Substitutions in an antibody Fv designed against a putative lumazine-binding protein

Target, a putative lumazine-binding protein from Cellvibrionales: MAAQKLQHFSDHLEIQSVLNLYASAIDKRQWSQLEQVFTPDAVANFIGIGQFDGRQAITDLISSVLCQCAATQHLLGNYEIQVNGDEAHTTCYLSAMHAGLGDYEGKTLTVWGEYTDKLVRTPEGWRITHRQLDSIFAQGDIGLNA

Starting Fv: VH: QVQLQESGPGLVKPSETLSLTCTVSGFTVGLNFLHWVRQAPGKGLEWLGVIFPLGLTYYNTPFTSRLTISVDTSKNQFSLKLSSVTAADTAVYYCARISLTFDEHWGQGTLVTVSS VL: EIVLTQSPDFQSVTPKEKVTITCRASQSVQEDLHWYQQKPDQSPKLLIKHASTLVSGIPSRFSGSGSGTDFTLTINSLEAEDAATYYCQQSFSILSTFGQGTKLEIK

Co-folded model of the target and the binder:
Amino acid sequence: MAAQKLQHFSDHLEIQSVLNLYASAIDKRQWSQLEQVFTPDAVANFIGIGQFDGRQAITDLISSVLCQCAATQHLLGNYEIQVNGDEAHTTCYLSAMHAGLGDYEGKTLTVWGEYTDKLVRTPEGWRITHRQLDSIFAQGDIGLNA
Amino acid sequence: QVQLQESGPGLVKPSETLSLTCTVSGFTVGLNFLHWVRQAPGKGLEWLGVIFPLGLTYYNTPFTSRLTISVDTSKNQFSLKLSSVTAADTAVYYCARISLTFDEHWGQGTLVTVSS
Amino acid sequence: EIVLTQSPDFQSVTPKEKVTITCRASQSVQEDLHWYQQKPDQSPKLLIKHASTLVSGIPSRFSGSGSGTDFTLTINSLEAEDAATYYCQQSFSILSTFGQGTKLEIK
């Protein structure tokens, strides 16, 4: 197999690993792991909420919401990955279950959506530079703003 | 049933602090995205700011030095404080909850008049 | 700041007419543009979210279209109860903004 084809397959796997790391890091509340997901100046557009400039602003929003939940699970799938040199564009589906606390124990809120991401290759690996979340539908009530 | 209700003094003197409380039912203030919007008499709607869980706030640019939005989880309330008011701050003030999928609930509004 | 400019500011309309109101954003807001109706002494009421999604319980004569910078609210057969002021709002920026409003009156 040509060296360029091997690099292309390796890039696909590495990019998917970055997308998966996002999901596992936030579900485990391992906020420092987002340094391996986003560039420092990354931008996220959470459709319906707003645009957040910088990895720290993105982390602040996500932690403000998820730290008010019991268990969460951000399940990703249907990855579409396009690599062009040192840049990549991806989409994937999201199913995010959020378990309630206290008075909402035993209840859940599930959000279905789609991530649309731009990534770049850095010396430390692939990183997201732009993320869009389109929260298409939500069901359930744990007191969290759905 | 989700409900929001604004309360506070209807009259505030110039240079003082306008202080309003939004009392809510049907949801917990600490878990929600909570907004303040105002409307001067005969004028349009003006977005003032939002508070997210854990006290994360964003304020409309003209208000960054004068506006504080905060939450009292023990009373299930959130509040607005606007310092150094003038007659230009006379308005109906609304509190609102806007969900992730943009389902919204508004209070009925309360008129605050800034006058000597 | 993202400025939203509505047109017209005011329109006198006849029942059963088709009415269109436009909203133009100073920069792209993608589809994060929402339409509200406000009657005198009432809170704003959401009609259309995310440019084109009709809110549950809102009559089907209301519709929205557009993306990016140019958006339209349409009332396909105006009823007397639709006399109100209409606002567009963008939530693309965390610093949300409203248009200046469009007042509809019945002739």
């Amino acid at each position: 197999m040509a060296a360029q084809k091997l690099q292309h397959f390796s890039d696909h796997l590495e990019i998917q690993s970055v997308l998966n790391l996002y999901a596992s890091a936030i579900d485990k509340r391992q906020w420092s792991q987002l340094e391996q997901v986003f560039t420092p100046d990354a931008v996220a557009n959470f459709i319906g909420i707003g645009q957040f400039d910088g990895r720290q602003a993105i982390t602040d929003l996500i932690s403000s919401v998820l730290c008010q939940c019991a268990a969460t699970q951000h399940l990703l799938g249907n990855y579409e990955i396009q690599v062009n040199g040192d840049e990549a564009h991806t989409t994937c589906y999201l199913s995010a279950m959020h378990a309630g606390l206290g008075d909402y124990e035993g209840k859940t809120l599930t959000v279905w959506g789609e991530y649309t991401d731009k990534l770049v290759r850095t010396p430390e690996g692939w990183r997201i530079t732009h993320r869009q979340l389109d929260s298409i539908f939500a069901q359930g009530d744990i007191g969290l703003n759905a | 049933q989700v409900q929001l209700q604004e309360s506070g003094p209807g009259l505030v003197k110039p240079s003082e602090t306008l202080s309003l409380t939004c009392t809510v039912s049907g949801f917990t203030v600490g878990l929600n995205f909570l907004h303040w919007v105002r409307q001067a008499p005969g004028k349009g709607l003006e977005w003032l700011g939002v508070i997210f869980p854990l006290g994360l706030t964003y304020y409309n640019t003209p208000f960054t030095s004068r506006l504080t939005i905060s939450v009292d989880t023990s009373k299930n309330q959130f509040s607005l404080k606007l310092s150094s008011v003038t007659a230009a701050d006379t308005a109906v003030y609304y509190c609102a909850r806007i969900s992730l999928t943009f389902d919204e609930h508004w209070g009925q509004g309360t008129l605050v008049t800034v006058s000597s | 700041e993202i400025v939203l400019t509505q047109s017209p500011d005011f329109q006198s309309v006849t029942p059963k007419e088709k009415v269109t109101i436009t909203c133009r954003a100073s920069q792209s807001v993608q589809e994060d543009l929402h339409w509200y109706q406000q009657k005198p002494d009432q809170s704003p009421k959401l009609l259309i979210k995310h440019a084109s999604t009709l809110v549950s319980g809102i009559p089907s004569r209301f519709s929205g279209s557009g993306s990016g910078t140019d958006f339209t609210l349409t009332i396909n057969s105006l009823e007397a109860e639709d006399a109100a002021t209409y606002y567009c709002q963008q939530s693309f920026s965390i610093l949300s903004t409203f248009g200046q409003g469009t007042k509809l009156e019945i002739k």

The site spans a strand region (N45, I49, Q51, F52), a helix face (D60, L61, S64, V65, Q68) and the tail of the target sequence (G143 to A146). Binder residues are marked HC (heavy chain) or LC (light chain) and numbered sequentially along each chain. All structures and effects on binding are computed, and none has been measured. Each variant is compared with the parent, the best design up to that round.

Round 1. HC F33T replaces a CDR-H1 ring that rests on target I49, V65 and N145. Introducing it greatly lowers the predicted affinity. The variant has no reliable pose, probably because threonine is too small to fill the space between these three parts of the site.

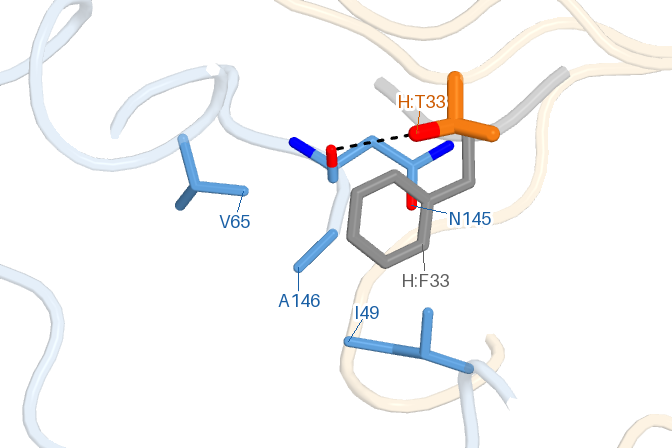
HC F33T, with the old side chain in gray, the new one in orange and target I49, V65, N145 and A146 in blue. Dashes in these pictures mark polar contacts in a single prediction; the text counts only contacts that most of the models share.

Round 2. HC S99L alters a CDR-H3 serine that touches target A146 and hydrogen-bonds to its backbone. As modelled, it renders the binder far less sticky toward the target. New contacts cannot be assigned, but leucine may be too bulky to sit beside the tail.

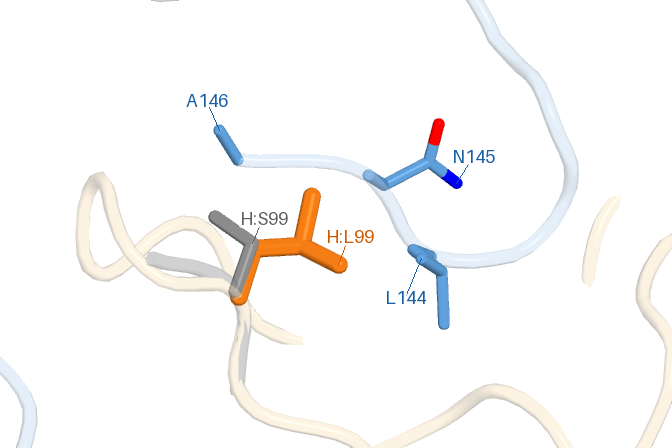
HC S99L with target L144, N145 and A146.

Round 3. LC S93T adds a methyl group to a CDR-L3 serine that only grazes target I49, G50 and Q51. The expected effect on affinity is strongly detrimental. No dependable complex emerges, and the serine's faint contacts do not explain so large a loss.

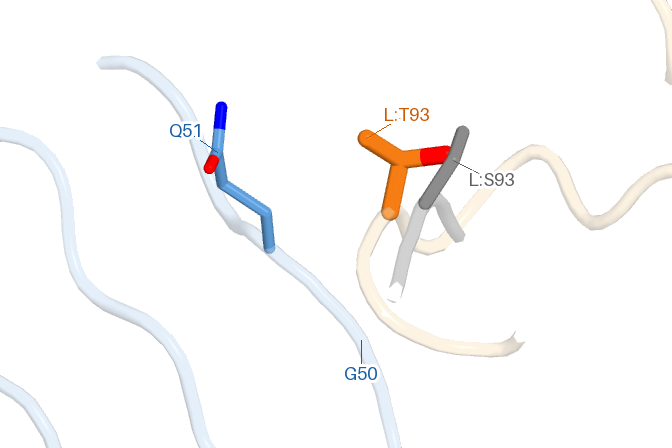
LC S93T with target G50 and Q51.

Round 4. HC F52L removes a CDR-H2 ring lying against target I49, F52 and L61. Engineered into the parent, it is predicted to loosen binding severely. The variant's placement is uncertain. Leucine is also hydrophobic, so this patch may need the broad, flat surface of a ring.

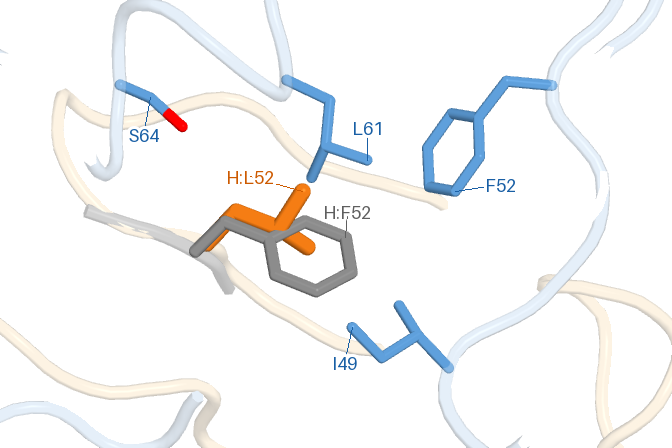
HC F52L with target I49, F52, L61 and S64.

Round 5. LC F92I changes a CDR-L3 residue that covers target N45 and Q51 and shares a backbone hydrogen bond with the latter. In the computed complex, the variant binds much less favorably than the parent. Its pose is unresolved. A β-branched side chain plausibly lies along the strand less well than phenylalanine.

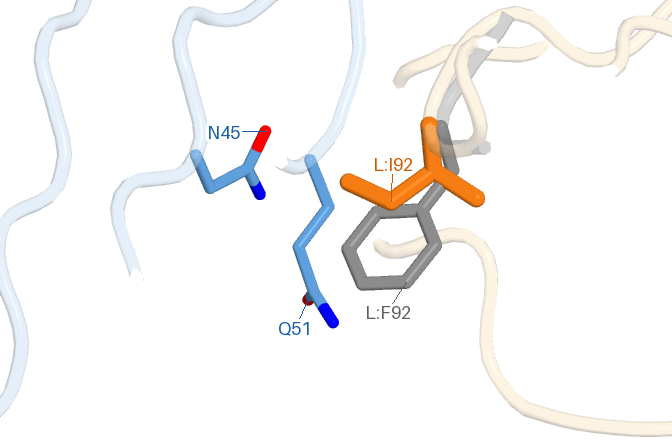
LC F92I laid onto the parent's pose, with target N45 and Q51.

Round 6. HC S99D puts a negative charge in place of the serine that hydrogen-bonds to target A146. For this binder, the substitution is predicted to hinder binding greatly. The Fv cannot be placed with confidence. Since leucine and aspartate both fare badly despite their different chemistry, limited room is a likely shared cause.

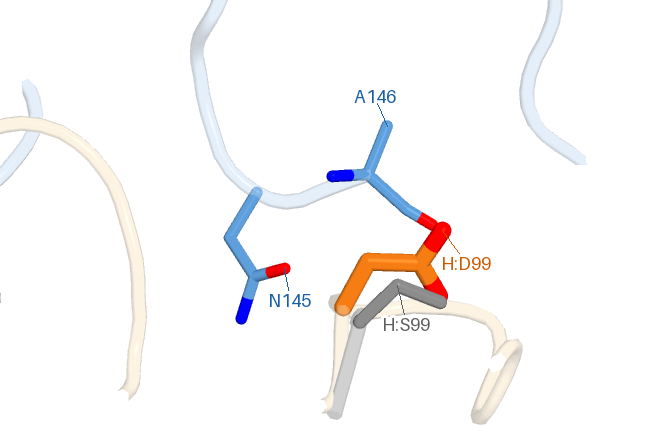
HC S99D laid onto the parent's pose, with target N145 and A146.

Round 7. HC P53I replaces a CDR-H2 proline that sits against target S64. Introducing it sharply lowers the computed affinity. No trustworthy contacts are available for isoleucine. Proline restricts the backbone and may hold the loop in a shape that fits the helix.

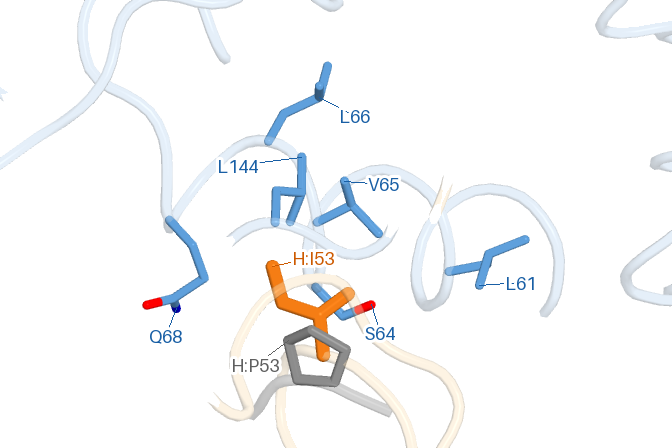
HC P53I laid onto the parent's pose, with target L61, S64, V65 and Q68.

Round 8. LC D32E, made in the still unchanged starting design, lengthens an acidic CDR-L1 side chain touching target I47. It renders the modelled binder far stickier toward the target, and the variant becomes the parent. Glutamate keeps the contact with target I47, and HC P53 now reaches target Q68. Hydrogen bonds are lost from HC S99 to target A146 and from LC Q30 to target N45. The longer side chain may let the Fv seat better, although the contacts do not explain the size of the gain.

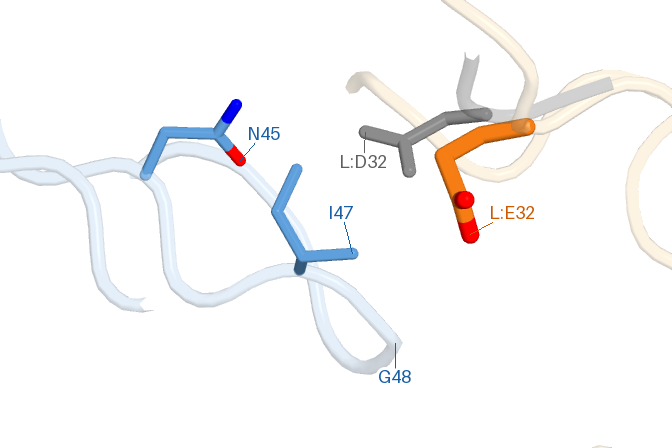
LC D32E with target N45, I47 and G48.

Round 9. HC L100T shortens a CDR-H3 leucine that, in this parent, leans on target I49 and shares a backbone hydrogen bond with target N145. The predicted effect on affinity is heavily detrimental. Threonine still touches target I49, but the hydrogen bond disappears and HC P53 parts from target S64. Leucine's nonpolar bulk probably helps to position the loop against the tail.

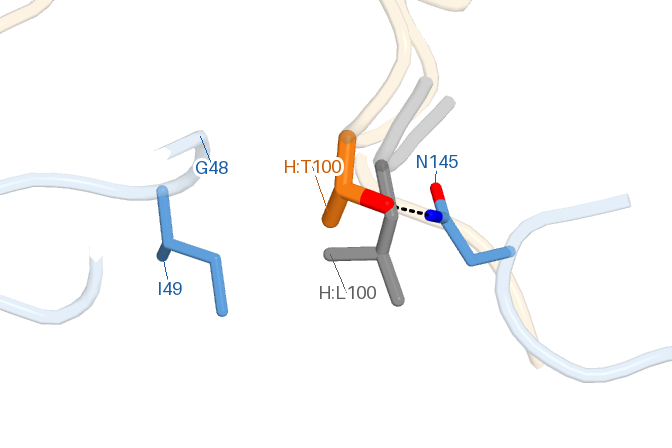
HC L100T with target G48, I49 and N145.

Round 10. HC T101R places a long, positively charged side chain at a CDR-H3 position with no persistent target contact in the parent. The substitution is expected to tighten binding and is carried forward with LC D32E. Arginine lies against target A138. No salt bridge appears, so the benefit may come from reach more than charge.

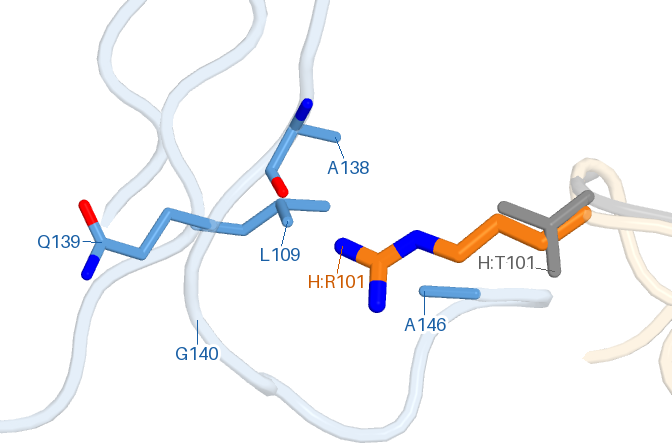
HC T101R with target L109, A138, Q139, G140 and A146.

Round 11. HC N32Q extends a CDR-H1 amide side chain that touches target N145. In the modelled complex, the variant binds less favorably than the parent. Glutamine instead hydrogen-bonds to the backbone of target G143, while HC L54 and HC L56 pick up target Q68 and S64, respectively. These additions apparently do not make up for the shorter amide's fit against the tail.

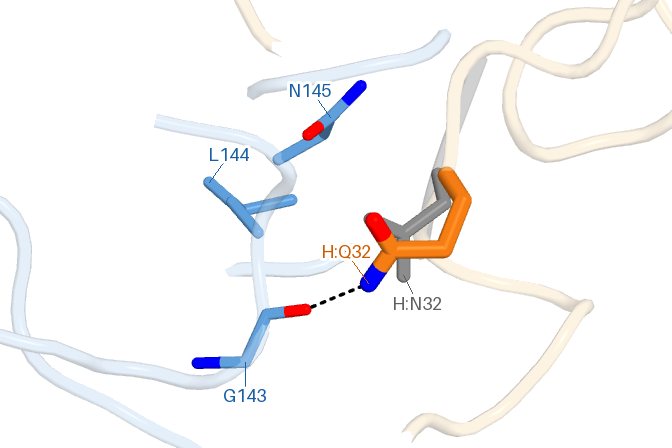
HC N32Q with target G143, L144 and N145.

Round 12. HC Y58M exchanges a CDR-H2 ring resting on target F52 for a flexible chain. For this binder, it is predicted to hinder binding severely. The variant lacks a well-defined pose, perhaps because methionine cannot reproduce the packing of one aromatic ring against another.

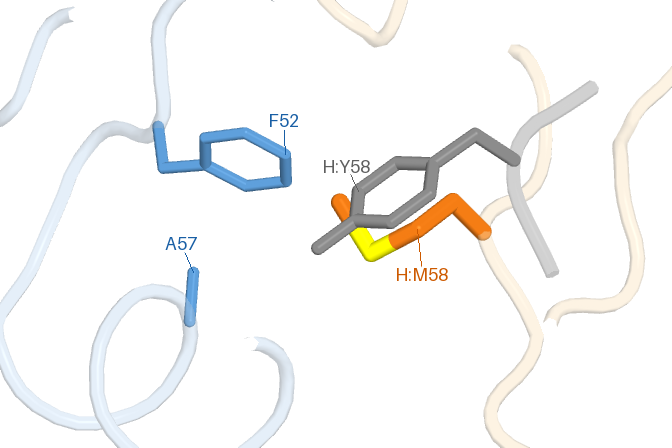
HC Y58M with target F52 and A57.

Round 13. LC S93R enlarges the serine that now just brushes target G50 and Q51. Introducing it lowers the predicted affinity. Arginine settles against target Q51 and LC I94 gains a contact with target I49, so the contacts do not account for the loss. Together with the threonine result in an earlier parent, this suggests that the loop prefers a small residue here.

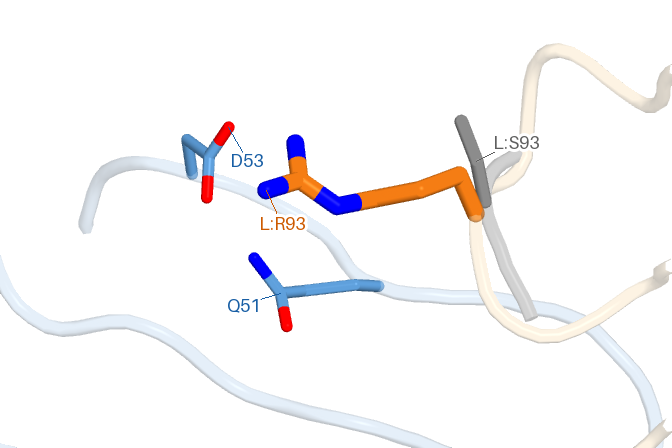
LC S93R with target Q51 and D53.

Round 14. HC L56S swaps a CDR-H2 leucine touching target D60 and L61 for a small polar residue. As computed, it renders the binder stickier toward the target, and the variant becomes the parent. Serine touches target D60 and hydrogen-bonds to it, and the pose shifts. HC F33 now meets target S64, and HC F52 meets target D60. HC L31 leaves target Q68 and G143, and its backbone hydrogen bond to target N145 is rearranged. A hydroxyl probably suits the target's carboxylate better than a hydrocarbon does, although the shift may also contribute.

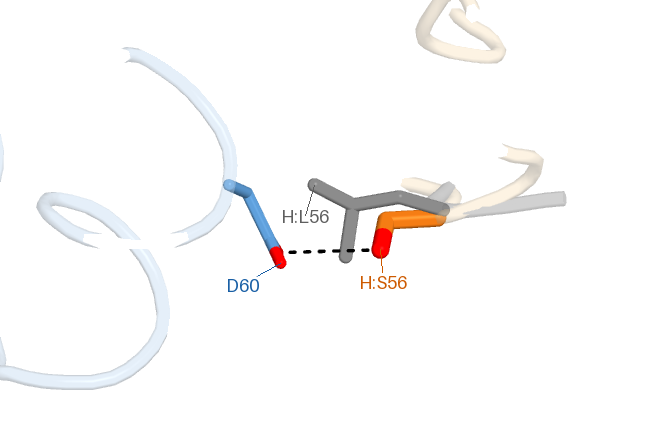
HC L56S with target D60, the earlier binder laid onto the variant's pose.

Round 15. HC L54I moves the branch point of a CDR-H2 side chain that lies on target S63 and C67. Essentially no effect on affinity is expected, and the parent is retained. Isoleucine contacts target D60, S63 and S64, which suggests that this part of the helix accommodates either shape.

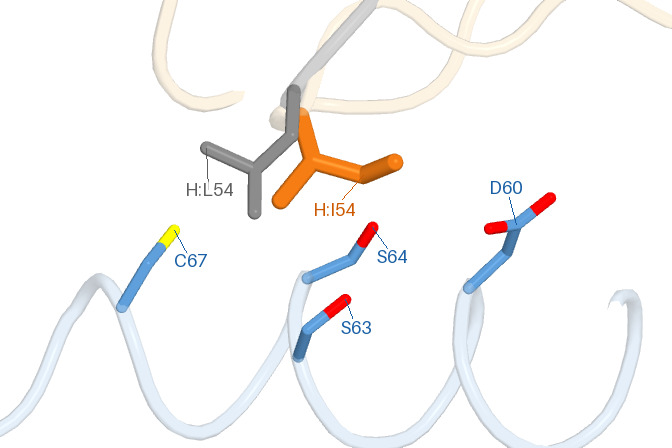
HC L54I with target D60, S63, S64 and C67.

The best design of the series carries LC D32E, HC T101R and HC L56S. It is predicted to bind far better than the starting Fv, and its interface is modelled with confidence.

Final Fv: VH: QVQLQESGPGLVKPSETLSLTCTVSGFTVGLNFLHWVRQAPGKGLEWLGVIFPLGSTYYNTPFTSRLTISVDTSKNQFSLKLSSVTAADTAVYYCARISLRFDEHWGQGTLVTVSS VL: EIVLTQSPDFQSVTPKEKVTITCRASQSVQEELHWYQQKPDQSPKLLIKHASTLVSGIPSRFSGSGSGTDFTLTINSLEAEDAATYYCQQSFSILSTFGQGTKLEIK

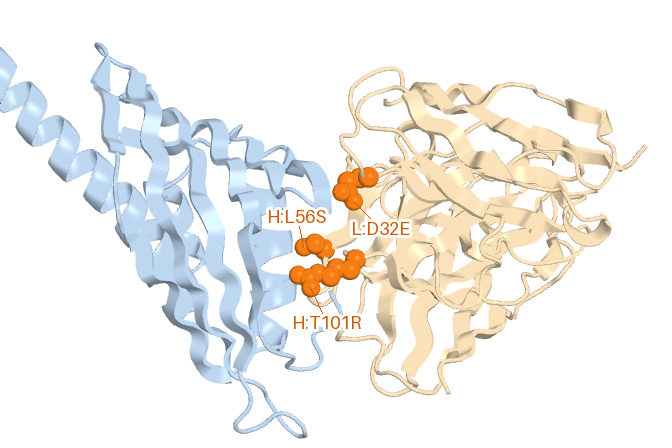
The final complex, with the target in pale blue, the binder in pale orange and side chains that differ from the start as orange spheres.

For this target, the predictions favor an interface built on aromatic rings. In the final pose, HC F33, HC F52 and HC Y58 lie against the helix, while LC F92 lies along the strand and shares a backbone hydrogen bond with target Q51. The non-aromatic replacement tried at each position carries a large predicted cost. So does giving up the rigid HC P53 or the hydrophobic HC L100, which bridges target I49, L61 and A146.

Around this core, the predictions favor glutamate over aspartate at LC 32, beside target G48 and I49, a small hydrogen-bond donor at HC 56 for target D60, and a long arginine at HC 101, which ends up against target A146. HC 54 accepts leucine or isoleucine. HC N32, HC S99 and LC S93 are best kept short and polar, since every larger residue tried there weakens predicted binding, even when it adds contacts.